The target was the multiple antibiotic resistance protein MarR from Alphaproteobacteria.

Target sequence: MANDTIADYLVYQVARAHRRLHGELDDLLQEEGVQVEHWRVLDILSDGRGRSMGELASLVLMNHPALTKMLDKMVSNALVHRLPDINDARRVLVFITESGRALHDRIKEAVDAHDEALNRKLGKRDVARLKQILDTLDHAN

Starting minibinder: SARDVRELVRFLIAQHEYAYEQGKEPFKTADEFLKYLRKAVAMAEPNVSDEVLKKLADVFKEKNLSFEEIKRRFLEILKEVEQ

Folding the sequences together gives this model.
């Protein structure tokens, strides 16, 4: 089946959806002075486990130079700190601080409510199906 | 500040205790634990005052301290400096 316009391509549709969804979350977080990627770092670290730069970059979906610059600012604001890995002191892990956790907890309710409203708008069954399809793309053989 | 270093040290002690609870042994000797704490404090709190560093350095020079003695000494030093 031929694609008649740019909007018929799957990769274009995904890119447009990402731009819209990311922008909506950015707007929500603007009042806290937090970007989506700051929130992702705080949420990933909120379980109390340290993560390496590589692990965070993969999970936050950022390249290393951009993540380093953002983490430098977050360290400066006492939201996270870099510490040597207790199991291998040559490695550096990033940990959430008490201040970082307080910020995370303050905005988590709004982020969760936003996600729930999105699920209701699109339909929970359709969202679940969409997530399955996207998950298949990440693990495609 | 000394308060920030104390909170950092409390956090590091908790991480070490948690590793033991999970059946891990991240350090075989107290000296290894001391070297780790020194590196972590230097990395996270580079602006720690000379007074605090000197007091913590005295713990680093002591030999044959158990892990519990090291943890206790660090927290006492940091509490005294905060006051």
């Amino acid at each position: 089946m031929a694609n008649d316009t740019i909007a018929d391509y799957l990769v274009y549709q995904v890119a447009r959806a990402h731009r819209r969804l990311h922008g909506e979350l950015d707007d929500l977080l603007q009042e806290e002075g937090v970007q989506v990627e700051h929130w992702r770092v705080l949420d990933i670290l909120s379980d109390g486990r340290g993560r390496s730069m590589g692990e965070l970059a993969s999970l936050v979906l950022m390249n290393h130079p951009a993540l380093t610059k953002m983490l430098d600012k977050m360290v400066s604001n006492a939201l996270v700190h870099r510490l040597p890995d207790i199991n291998d002191a040559r490695r550096v892990l990033v940990f959430i601080t008490e201040s970082g956790r307080a910020l995370h907890d303050r905005i988590k309710e709004a982020v969760d409510a936003h996600d729930e409203a999105l699920n209701r708008k699109l339909g929970k069954r359709d969202v679940a199906r969409l997530k399955q399809i996207l998950d298949t793309l990440d693990h495609a053989n | 500040s000394a308060r920030d270093v104390r909170e950092l040290v409390r956090f590091l002690i908790a991480q070490h205790e948690y590793a033991y609870e999970q059946g891990k042994e991240p350090f075989k000797t107290a000296d290894e634990f001391l070297k780790y704490l020194r590196k972590a404090v230097a990395m996270a709190e580079p602006n720690v005052s000379d007074e605090v560093l000197k007091k913590l350095a005295d713990v680093f020079k002591e030999k044959n301290l158990s892990f519990e003695e090291i943890k206790r000494r660090f927290l006492e030093i940091l509490k005294e400096v905060e006051q």

All structures and binding effects here are computed estimates, untested by experiment.

The first trial made the swap M43V in the binder's second helix, and it was predicted to boost binding. The long methionine had rested against the target's R82, L83, P84 and V92, whereas the compact valine touched only P84. Elsewhere, binder R6 gained a salt bridge to target E98 and binder K39 settled against target A89, although binder L8 left target L83 and binder R10 came near the like-charged target R101. The smaller side chain may have let the whole binder sit more favorably. This variant became the running best.

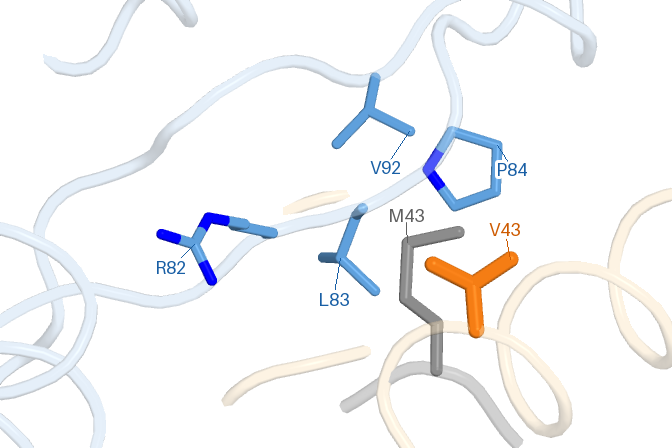
M43V, with the old side chain in gray, the new one in orange, and target residues R82, L83, P84 and V92 in blue. Dashes in these pictures mark polar contacts in a single prediction; the text goes by what most predictions agree on, which may be fewer bonds.

Trial 2 combined E7L and Q15S in the first helix, and the predicted effect was strongly negative. E7 had touched target T97 and E98, hydrogen bonding to the E98 backbone despite their shared charge, while Q15 had lain against target I86 and F95. The variant could not be placed reliably on the target. Leucine's side chain cannot hydrogen bond and serine has little reach, so either swap could have been responsible. Neither was kept.

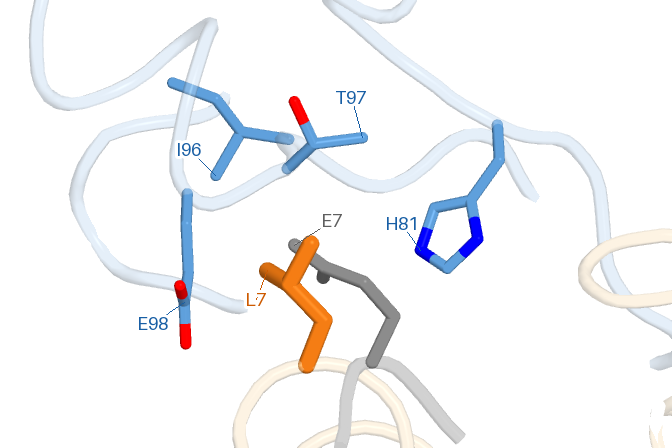
E7L overlaid on the earlier design's pose, beside target H81, I96, T97 and E98.

R6L, also in the first helix, was predicted to diminish binding sharply. Arginine had formed the salt bridge with target E98, and with leucine there the binder's position became uncertain. A hydrophobic side chain was probably a poor partner for that acidic residue, and R6 stayed.

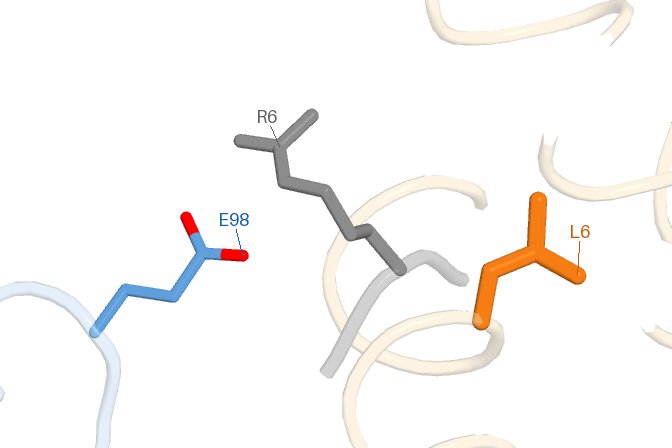
R6L overlaid on the earlier design's pose, with target E98.

One helical turn along, R10K gave a much poorer predicted binder. R10 had leaned on target E98, close to the positive target R101. Lysine preserved the charge, yet no dependable binding arrangement emerged. Arginine's longer reach and broad hydrogen-bonding tip may have mattered more than charge alone, and it was retained.

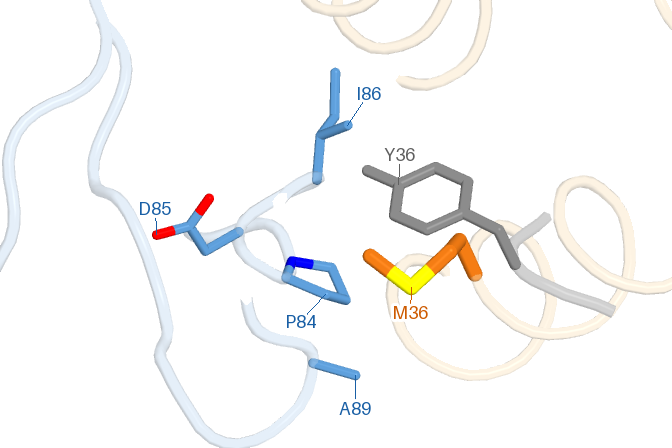
R10K near target I96, T97, E98 and R101.

Trial 5 put Y36M in the second helix, a swap predicted to be very harmful. The tyrosine had nestled against target P84 and I86 and hydrogen bonded to the P84 backbone. Methionine offers neither a flat ring nor a hydroxyl, which could explain why the variant had no well-defined place on the target. It was dropped.

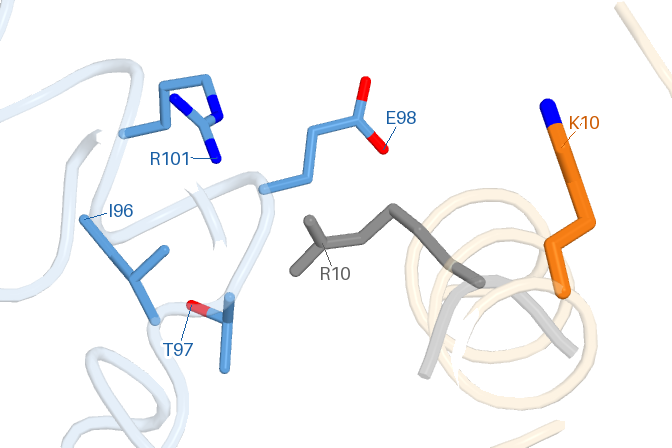
Y36M beside target P84, D85, I86 and A89.

Y36L changed the same position, and its predicted effect was also strongly negative. Again the modeled complex was too uncertain to interpret. With both a flexible and a branched nonpolar residue falling short, hydrophobicity alone seemed insufficient beside target P84 and I86. The running best kept its tyrosine.

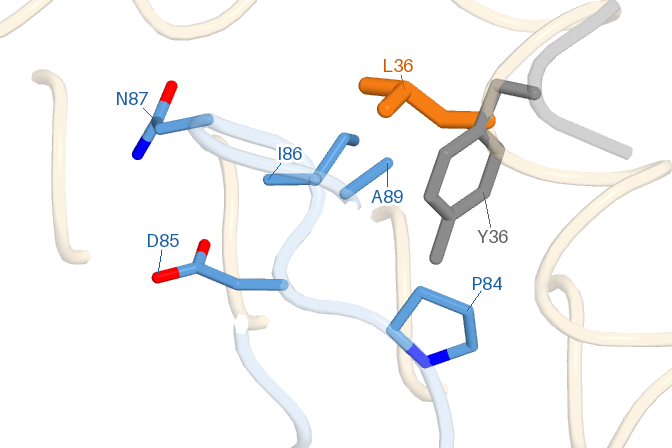
Y36L overlaid on the earlier design's pose, near target P84, D85, I86, N87 and A89.

Trial 7 paired F11Y with Y18E in the first helix, and together they were predicted to diminish binding greatly. F11 had covered the target's hydrophobic L83 and F95, and Y18 had lain against target R49. One swap added a hydroxyl, while the other replaced a ring with an acid. Glutamate might look like a natural partner for arginine, but there was no trustworthy structure to show such a pairing or separate the swaps' effects. The pair was set aside.

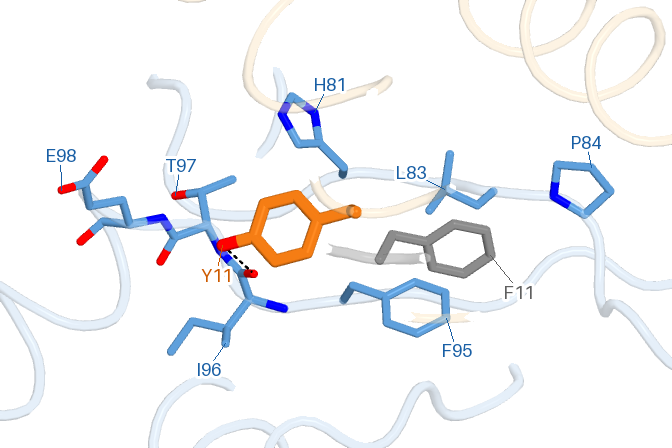
F11Y among target residues including H81, L83, P84 and F95.

With K39M in the second helix, the design became a far poorer predicted binder. K39 had touched target A89 and hydrogen bonded to its backbone. Methionine is similarly long but lacks the charged amino group, so losing that polar tip may explain why the binder found no clear position. The lysine remained.

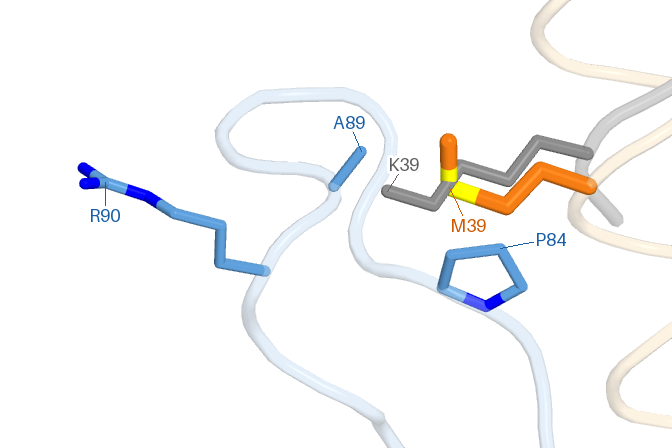
K39M with target P84, A89 and R90.

Next door, A40Y was predicted to be harmful, though less severely. Alanine's methyl group had sat against target P84, and the tyrosine variant's placement was doubtful. There was probably too little room for a large ring. The running best still carried only M43V.

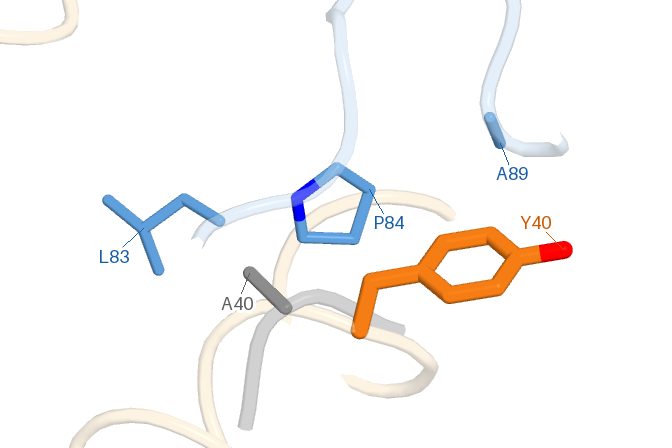
A40Y next to target L83, P84 and A89.

Trial 10 combined F11Y with H16F in the first helix, and the predicted effect was positive. Y11 kept the contacts with target L83 and F95 and also reached target H81. F16 touched target I86 as histidine had, but offered that nonpolar side chain a more hydrophobic ring. Between them, binder Q15 gained hydrogen bonds to the target backbone at P84 and I86, plus contact with target L93.

Both swaps entered the running best, and neither could be credited alone. The result did show that Y11 could be accommodated, suggesting either that Y18E had been the trouble in trial 7 or that F16 compensated here.

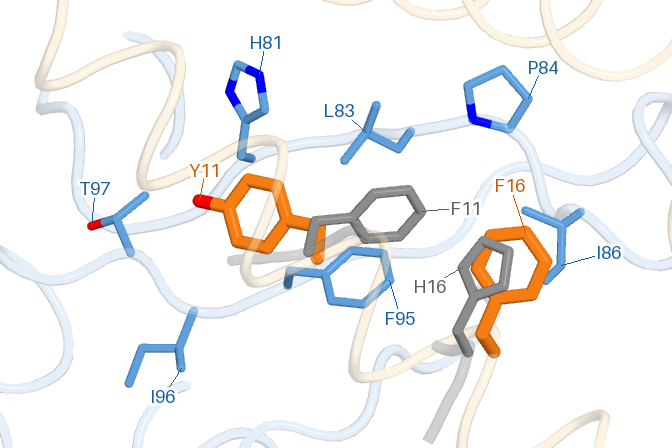
F11Y and H16F with target residues including H81, L83, I86 and F95.

F60M, in the third helix, was predicted to be highly harmful. F60 had made no consistent contact with the target, so the interface did not explain why the variant could no longer be positioned reliably. The ring may have supported the binder's own fold, and it was left in place.

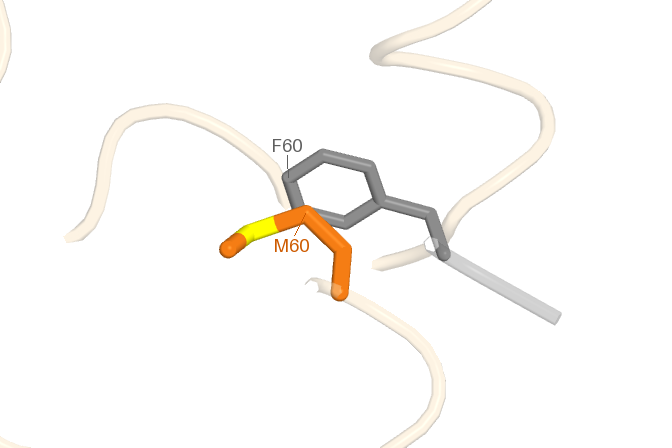
F60M, with no target residue close enough to be shown.

Trial 12 made the swap P46L in the loop after the second helix, and it was predicted to boost binding substantially. Proline had made no lasting contact with the target, but leucine reached H81. Binder Y11 also gained a hydrogen bond to that histidine, while binder E7 met target T97 and binder K39 met target P84. Leucine may have helped hold H81 where the tyrosine hydroxyl could reach it, and removing proline may have let the loop adjust. P46L joined the running best.

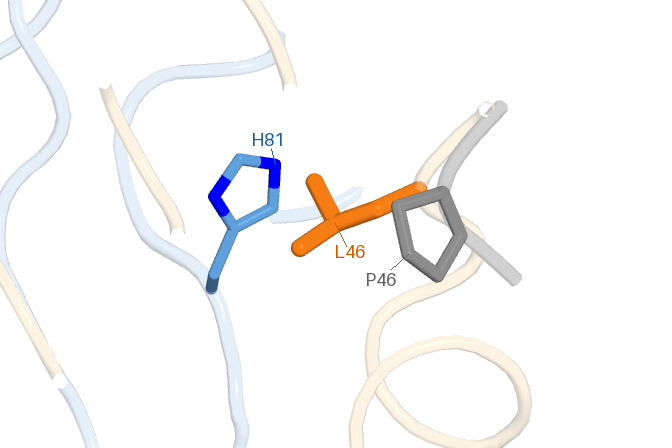
P46L beside target H81.

P26K, in the loop after the first helix, came together with Y36F in the second helix, and the result was a much poorer predicted binder. P26 had touched target I86, whereas lysine found no regular partner. F36 still lay against target P84 and I86 and added A89, but without a hydroxyl it lost the hydrogen bond to the P84 backbone. Binder Y11 left target H81 and bonded to the P84 backbone instead, and binder R10 lost a hydrogen bond it had been making to the backbone of target I96.

The shift of Y11 suggested that the target backbone at P84 favored a polar partner, although the decline could not be assigned to Y36F alone. Neither swap was carried forward.

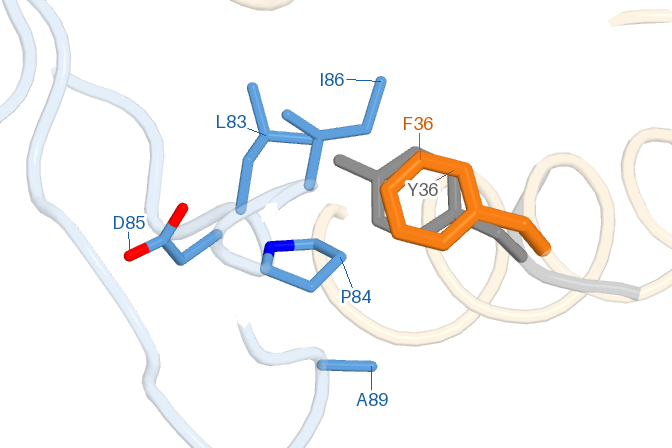
Y36F near target L83, P84, D85, I86 and A89.

Trial 14 introduced T29S in the loop before the second helix and V43E within that helix. The pair was predicted to be harmless, leaving binding about the same. Neither threonine nor serine at position 29 engaged the target consistently, and E43 touched target P84 just as valine had. The glutamate gained no salt bridge with nearby target R82, so its charge appeared to be merely tolerated. The running best was unchanged.

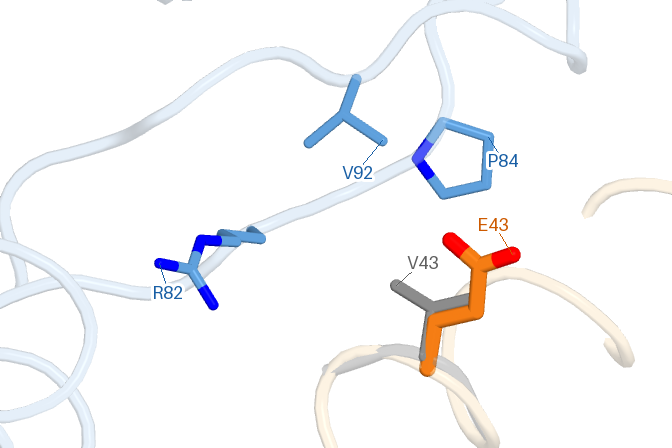
V43E with target R82, P84 and V92.

For Y36E and K39M, both in the second helix, the predicted effect was strongly negative. Y36 had held target P84 and I86, and K39 had touched P84, but neither replacement stayed in contact with the target. Binder Y11 again traded its hydrogen bond with target H81 for one to the P84 backbone. Binder E7 also lost contact with target E98, and binder R10 lost its bond to target I96. Loosening the second helix's hold apparently disturbed the first helix too, and the pair was discarded.

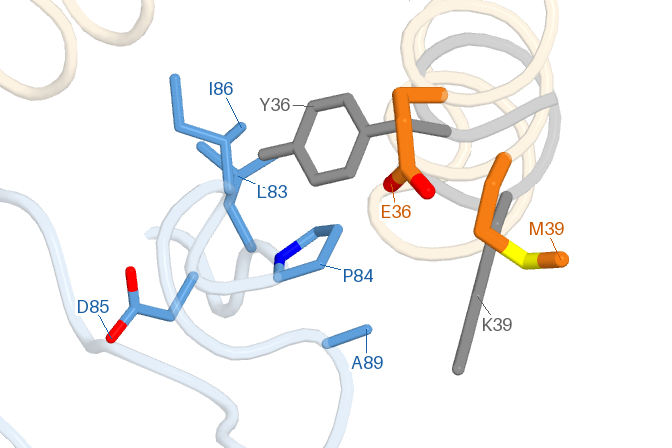
Y36E and K39M beside target L83, P84, D85, I86 and A89.

A44D, near the end of the second helix, had an essentially neutral predicted effect. Alanine had touched target L83. Aspartate instead met target V75 and R82, forming a salt bridge with R82 and a hydrogen bond to its backbone. Binder V43 also reached R82, while binder K39 lost target P84. The new polar interactions may have been offset by the lost nonpolar contacts and the cost of stripping water from a charge. The running best kept A44.

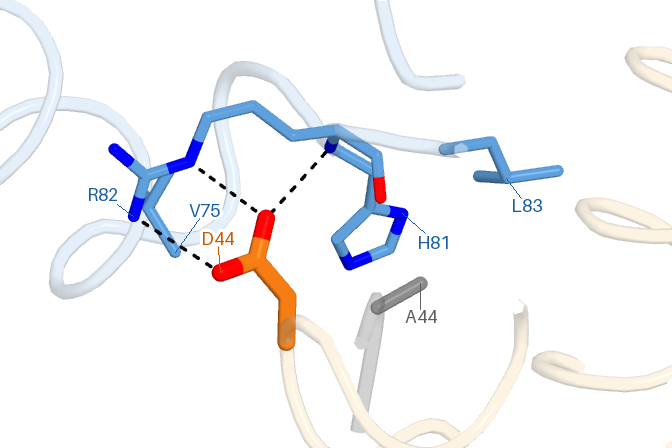
A44D among target V75, H81, R82 and L83.

The best design overall carried F11Y, H16F, M43V and P46L. It was a far better predicted binder than the start, and its interface was modeled with confidence.

Final sequence: SARDVRELVRYLIAQFEYAYEQGKEPFKTADEFLKYLRKAVAVAELNVSDEVLKKLADVFKEKNLSFEEIKRRFLEILKEVEQ

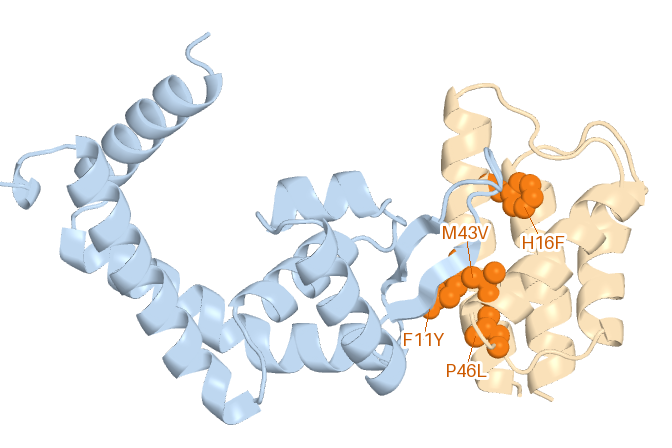
The whole final complex, with the target in pale blue, the binder in pale orange, and the side chains changed by F11Y, H16F, M43V and P46L as orange spheres.

The predictions favored a binder that covered the target's strand and loop from H81 to I86, along with F95, using nonpolar contacts backed by well-placed hydrogen bonds. Around target H81, that meant leucine at binder position 46 and a tyrosine at 11, whose ring also covered L83 and F95. Around target P84 and I86, it meant tyrosine at 36 and glutamine at 15 to bond with the backbone, with binder F16, P26 and F27 gathered around I86. The polar contacts favored arginines at 6 and 10, for target E98 and the I96 backbone, and lysine over methionine at 39. Binder E7 also bonded to the target backbone at E98, though positions 7, 11, 15, 16 and 26 were only ever changed alongside another swap, leaving their individual importance less certain.

Close to target P84, the predictions preferred a small residue at binder position 40 and valine over methionine at 43. Acidic residues at 43 or 44 were tolerated without predicted gain. The changes to avoid were replacing Y36, adding bulk at 40, making R6 or K39 hydrophobic, and even the mild-looking swaps R10K and F60M, the latter well away from the interface.